Antibody variants against bacterial ribosomal protein uS5

The binder, an antibody Fv, covers a patch of the small ribosomal subunit protein uS5 where strands carry leucines flanked by lysines, beside a loop bearing a tyrosine and two histidines.

Target sequence: MQEAGIGTTTDGIQEKLVAVRRTAKVVKGGRVFGFSALVVAGDGDGKVGFGLGKAREVPSAIQKATENARRNMISVPLYGATLHHAIKATHASSTVLMLPASEGTGVIAGNAMRAIFEVMGVQNVLAKCIGSSNPINVVRATFKGLKQMETPESVAAKRGKAIEEIVE

Starting design: VH: QVQLVQSGAEVKKPGASVKVSCKASGYDFDLFYMNWVRQAPGQGLEWMGWIIPVFGITNYAQKVQGRVTMTADTSTSTAYMDLRSLRSDDTAVYYCARSPIPPYNRALDVWGQGTTVTVSS VL: DIVMTQTPLSLSVTPGQPASISCKSSQSLVDNYGDTFLYWYLQKPGQPPQLLIYKVSNRFSGVPDRFSGSGSGTDFTLKISRVEAEDVGIYYCMQGRQLPYTFGQGTKVEIK

Co-folded model of the target and the binder:
Amino acid sequence: MQEAGIGTTTDGIQEKLVAVRRTAKVVKGGRVFGFSALVVAGDGDGKVGFGLGKAREVPSAIQKATENARRNMISVPLYGATLHHAIKATHASSTVLMLPASEGTGVIAGNAMRAIFEVMGVQNVLAKCIGSSNPINVVRATFKGLKQMETPESVAAKRGKAIEEIVE
Amino acid sequence: QVQLVQSGAEVKKPGASVKVSCKASGYDFDLFYMNWVRQAPGQGLEWMGWIIPVFGITNYAQKVQGRVTMTADTSTSTAYMDLRSLRSDDTAVYYCARSPIPPYNRALDVWGQGTTVTVSS
Amino acid sequence: DIVMTQTPLSLSVTPGQPASISCKSSQSLVDNYGDTFLYWYLQKPGQPPQLLIYKVSNRFSGVPDRFSGSGSGTDFTLKISRVEAEDVGIYYCMQGRQLPYTFGQGTKVEIK
């Protein structure tokens, strides 16, 4: 299987493998070795999730991670095929920077962030990881940033509601 | 508090090069474009280009394409504009000015104090 | 390139009187989402330009409410309801719709 991903299922969800790590667990009688997989999944239209899965074999770890990614999706508003605004977010020692970009730029990002953007339908973005490149922390920092995404409509709605609440 | 401070005035001969610096403070340098705008004596404003500091990606106005290089050092929050093969019509005040990341707003909202470059024989 | 044309190029105003500056673009400044990328700057004597108005009509932070912008498409206007001595300088419109960004020629405002 190529490093690039898992592919698109029949329900239109794209899935990509971000990382596989070998793990060790201490149990009665010694150590048991296994694998941890990190998968991202998205609908190509702003809906995206990630999941971790652990199993004794890589295919099983990936399957569990994929199921978790599908269960834990968020909806991120997009500006066409790019972001609405620049975002900088940190999780642990990983800091991510994501900038909107014009048509034709493509996805300029490291492996983990690229996988997220591709499954969620972002085709133009400039992204960089600063500090730790641990894939789990990078993915968590990226999702933290994406959850903060605002649109002019979402800002206007918050302002309108806040004004009404203050008056009351 | 947001501030852009530029290097001092320069006098150059035709054919020389000049490198103007622009040090930013009071904001996150990584989250804004840096633009360069020049103004010849008694003339209006002319946009020269921008740089996206973290990525080093640039866009230059066609009039200066091939003679200009814009760079940035994110560790010192400093942008640079290097203009080569100077001509007398390059005599101008050179400004750095930051702008937000598109798509919504492209205002040049904070300007440096300007750097006078004089090109004379 | 989008050509920006300002009129008048020079304006002499009695203190306390209104002033109006026109800016016309050679192409529409409206994007596919309805945003209009027209900006106004003031360059006071001996100073760098400063932002007054962004996206046609929005006053930048700290700009007095005597300044207002209006217009649509290709025709834009900056108005000063009562000109004060501190308003002296050269006013520029700028389009940010497409690269290269371009400025009008400037309108010099003086006090009589």

Every structure and outcome here reflects how a prediction model sees the interface, and none comes from an experiment. Binder residues are marked VH or VL and numbered sequentially along each chain; unmarked residues are the target's.

At the start, VH Asp28 and VH Asp30 form salt bridges with Lys88, VH Phe55 lies across the strands, and the first VL loop meets Tyr79. Each round edits the baseline, the best design so far.

Round 1. What do VH A107G and VL D31N do?

Result: Computed binding goes up, and both edits enter the baseline. VL Asn31 keeps the aspartate's hydrogen bond to Tyr79, and VL Asp35 adds another, while VH Tyr104 leaves that ring. VH position 107 has no steady contact either way. Removing a charge or loosening the loop with glycine may help.

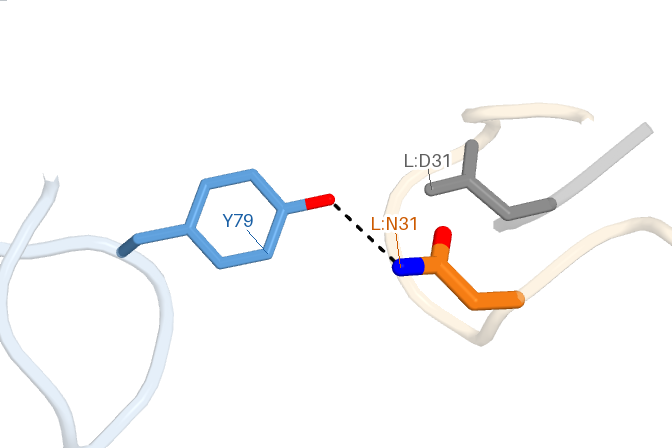
VL D31N beside Tyr79, with the old side chain gray, the new one orange and the target blue. Dashes in these pictures mark polar contacts in a single prediction; some don't hold up in repeat predictions, and the text doesn't count them.

Round 2. How does the design fare with VH R106Q and VL N31D?

Result: It is predicted to bind more weakly, so the baseline stands. Neutral glutamine gives up the salt bridge and packing between VH Arg106 and Glu168. VL position 31 still bonds to Tyr79, though its restored charge may also matter.

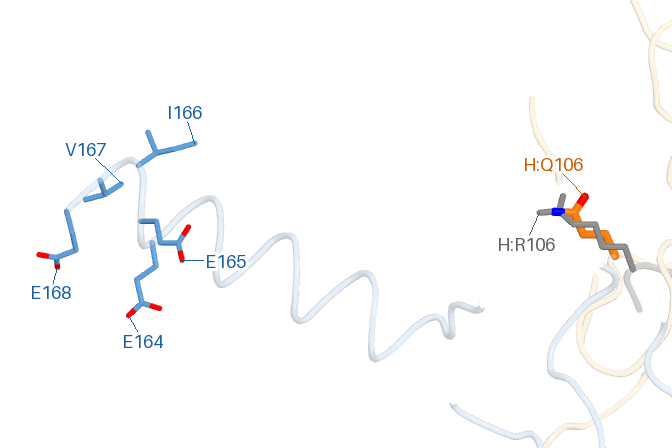
VH R106Q with target residues Glu164 through Glu168.

Round 3. What follows from VH P102S/P103Y?

Result: Computed binding is about level, and neither edit is kept. VH Ser102, like the proline, only grazes the target. VH Tyr103 keeps Tyr79, trades Pro100 for Thr82 and the target's Ser102, and makes a backbone hydrogen bond with His84. VH Ile101 gains one with Ala86, but VH Val54 loses its bond to Lys128, so gains and losses may cancel.

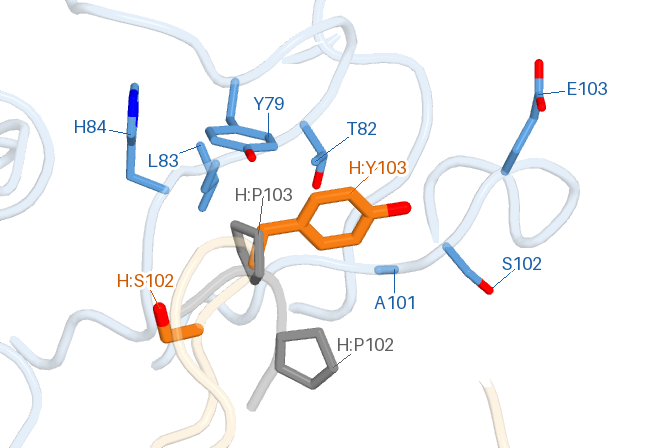
VH P102S/P103Y near Tyr79, Thr82 and His84.

Round 4. What is the effect of VH Y104S and VL N32K?

Result: The pair is predicted to improve binding and is carried forward. VL Lys32 forms a salt bridge with Glu103, where asparagine had no lasting contact. That charge pairing plausibly outweighs losing VH Tyr104's hydrogen bond to His84 and its packing against His84 and Pro152, though neither edit is tested alone.

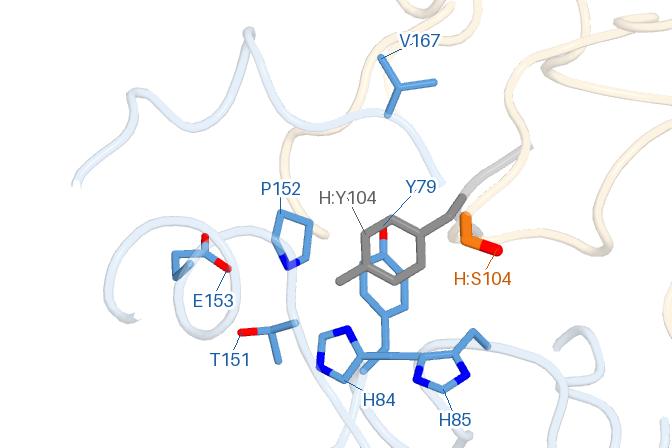
VH Y104S near Tyr79, His84, His85 and Pro152.

Round 5. What happens with VH P103Y and VL Y33A/N58H?

Result: Computed binding goes down, and the edits are dropped. VH Tyr103 leaves Tyr79 and Pro100 for His85 and Pro152, and the small VL Ala33 no longer reaches Gly80. VL His58 gains contact with Val167, which may be too little to offset the thinner cover around Tyr79.

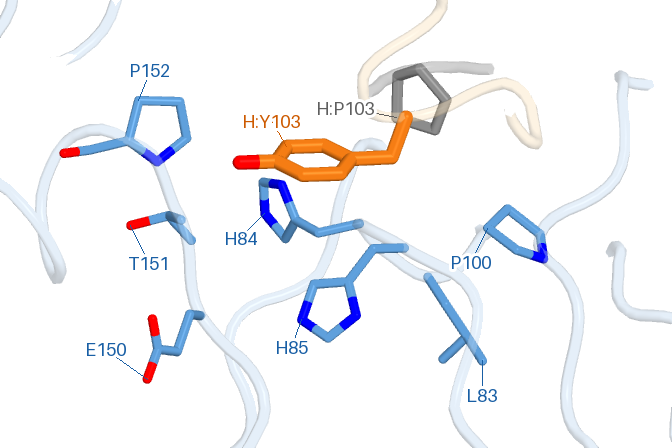
VH P103Y near His84, His85, Pro100 and Pro152.

Round 6. How do VH L31F and VL Y33F compare with the baseline?

Result: This is a far poorer predicted binder and is set aside. VH Phe31 reaches beyond Ala86 to Ile87, Lys88 and Leu97, while VL Phe33 keeps the tyrosine's contacts. VH Val54 loses its packing against Lys128, but the contacts do not explain so large a drop.

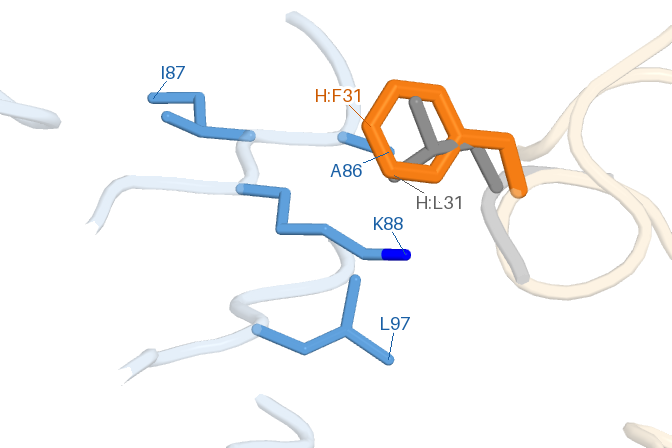
VH L31F beside Ala86, Ile87, Lys88 and Leu97.

Round 7. What comes of VH L31M/G107A and VL Y33I?

Result: They are predicted to impair binding, and the baseline stays. VH Met31 adds Ile87 and Lys88 to its contacts, VL Ile33 loses Gly80, and VH Ala107 makes no steady contact. The binder shifts, and VH Asp30 stops resting against Lys88 and Leu97, perhaps crowded by its longer neighbor.

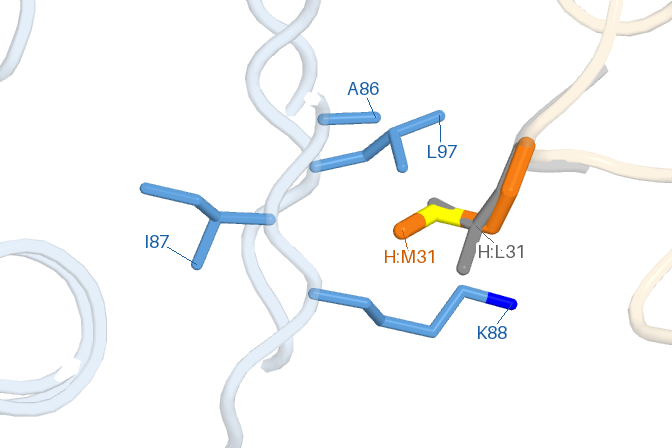
VH L31M beside Ala86, Ile87, Lys88 and Leu97.

Round 8. What do VH F55W and VL S61G do?

Result: Predicted binding is essentially unchanged, as is the baseline. VH Trp55 keeps the phenylalanine's contacts and adds Leu97, while VH Val54 loses its backbone hydrogen bond to Lys128. VL position 61 stays off the target. The strands seem to accept a larger ring without rewarding it.

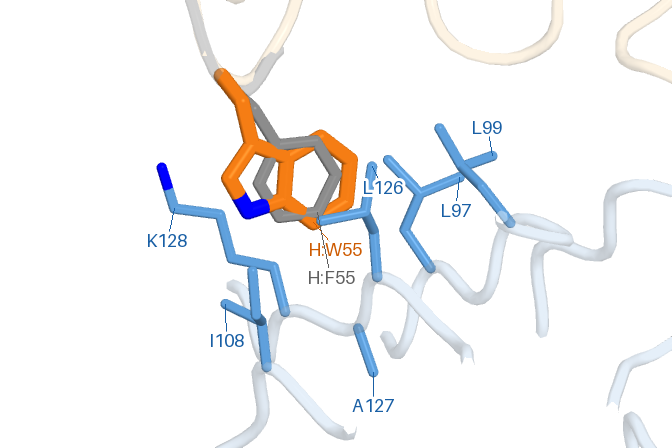
VH F55W with Leu97, Leu99, Leu126 and Lys128.

Round 9. How does VL N31V/K32N fare?

Result: The variant is predicted to bind more weakly and is not kept. Valine's side chain cannot hydrogen-bond to Tyr79, and VL Asn32 exchanges the Glu103 salt bridge for a backbone hydrogen bond to Tyr79, apparently too little compensation.

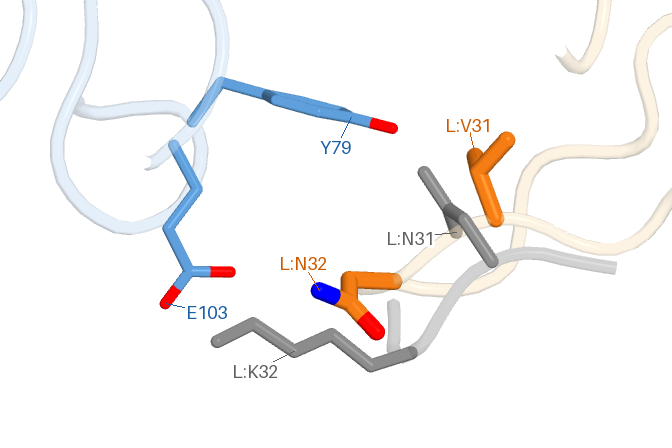
VL N31V/K32N with Tyr79 and Glu103.

Round 10. What follows from VH V54A/P102S and VL R59S?

Result: This design is predicted to bind more tightly and becomes the baseline. VH Ala54 sheds valine's packing against Leu97 and Lys128 but keeps the backbone bond to Lys128. VH Ser102 only brushes the target, and VL position 59 has no steady contact before or after. VH Ile101 gains a backbone hydrogen bond with Ala86, as in round 3, so replacing the neighboring proline may let the loop settle.

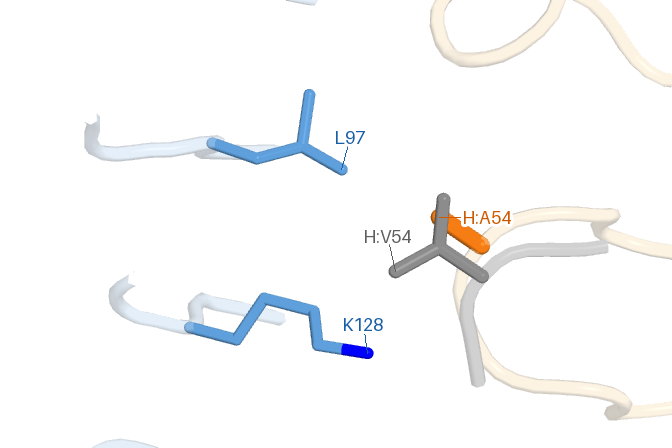
VH V54A beside Leu97 and Lys128.

Round 11. What is the effect of VH L31V/S102F?

Result: Computed binding falls sharply, and the baseline holds. VH Val31 trades Ile87 for Leu99, and both nearby VH aspartates lose packing against Lys88. VH Phe102 now leans on His85. Either the branched valine or the bulky ring could be disturbing the fit.

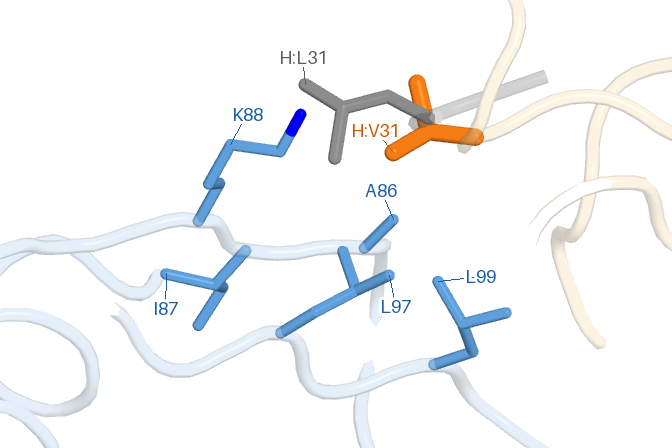
VH L31V near Ala86, Ile87, Lys88 and Leu99.

Round 12. What happens with VH F55W/I101M and VL N31Y?

Result: The edits are predicted to impair binding greatly and are discarded. VL Tyr31 loses the hydrogen bond to Tyr79, and VH Met101 keeps its backbone bond but leaves Pro100. VH Trp55 again adds Leu97, while VH Ile57 loses Leu126. Since tryptophan is tolerated in round 8, the other edits are likelier causes.

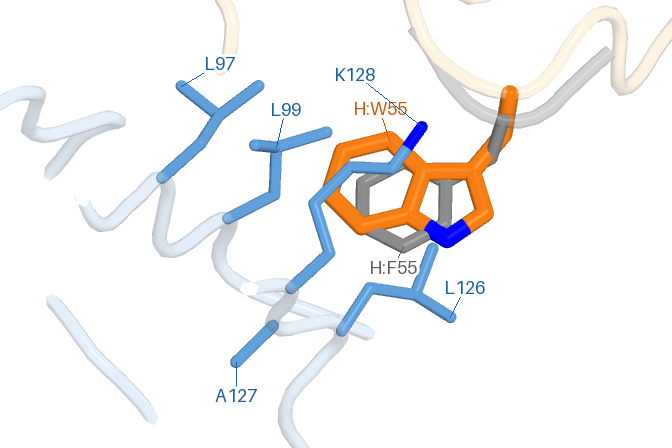
VH F55W beside Leu97, Leu99, Leu126, Ala127 and Lys128.

Round 13. How do VH D28E and VL N31V compare with the baseline?

Result: They make a poorer predicted binder and are left behind. VH Glu28 keeps the Lys88 salt bridge without the close packing, and VH Ile101 loses its bond to Ala86. VL Val31 again forfeits the Tyr79 hydrogen bond, suggesting a cause shared with round 9.

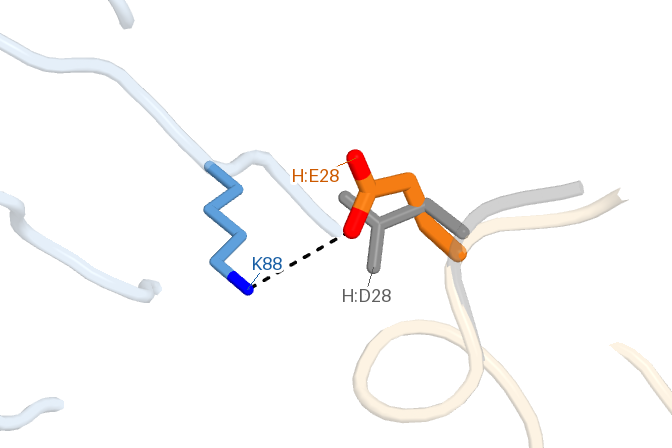
VH D28E beside Lys88.

Round 14. What comes of VH D28Q/F55E?

Result: Computed binding goes down, and neither edit is adopted. VH Gln28 loses the salt bridge to Lys88. VH Glu55 gains one with Lys128 but abandons the ring's packing against Leu99, Leu126 and Ala127, a nonpolar surface that probably suits a carboxylate poorly.

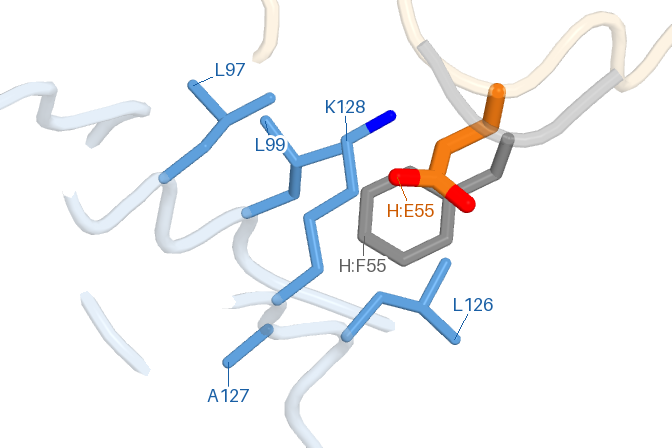
VH F55E with Leu99, Leu126, Ala127 and Lys128.

The best design overall is that of round 10, a far better predicted binder than the start. It carries VH V54A/P102S/Y104S/A107G and VL D31N/N32K/R59S.

Final design: VH: QVQLVQSGAEVKKPGASVKVSCKASGYDFDLFYMNWVRQAPGQGLEWMGWIIPAFGITNYAQKVQGRVTMTADTSTSTAYMDLRSLRSDDTAVYYCARSPISPSNRGLDVWGQGTTVTVSS VL: DIVMTQTPLSLSVTPGQPASISCKSSQSLVNKYGDTFLYWYLQKPGQPPQLLIYKVSNSFSGVPDRFSGSGSGTDFTLKISRVEAEDVGIYYCMQGRQLPYTFGQGTKVEIK

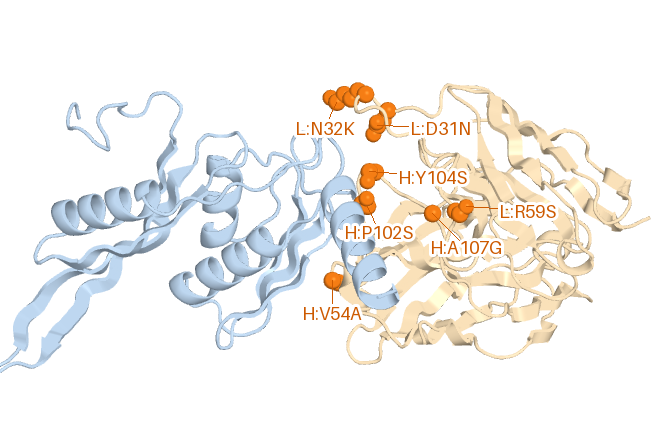
The final complex, with the target pale blue, the binder pale orange and side chains that differ from the start as orange spheres.

Along the strands, the predictions favor aspartates at VH 28 and 30 for Lys88, leucine at VH 31, and an aromatic ring at VH 55 over Leu99 and Leu126, supported by VH Ile57. They favor VH Ile101 against Leu99 and Pro100 with its backbone bonded to Ala86, and VH Pro103 against the Tyr79 loop, with small residues at VH 54, 102, 104 and 107. Around Tyr79 they favor hydrogen bonds from VL Asn31 and VL Asp35 and packing from VL Tyr33, with VL Lys32 reaching Glu103.

They disfavor removing these salt bridges, putting a charge on the leucine patch, or replacing VH Leu31, VL Asn31 or VL Tyr33. Because every round combines edits, each single-position preference remains an inference.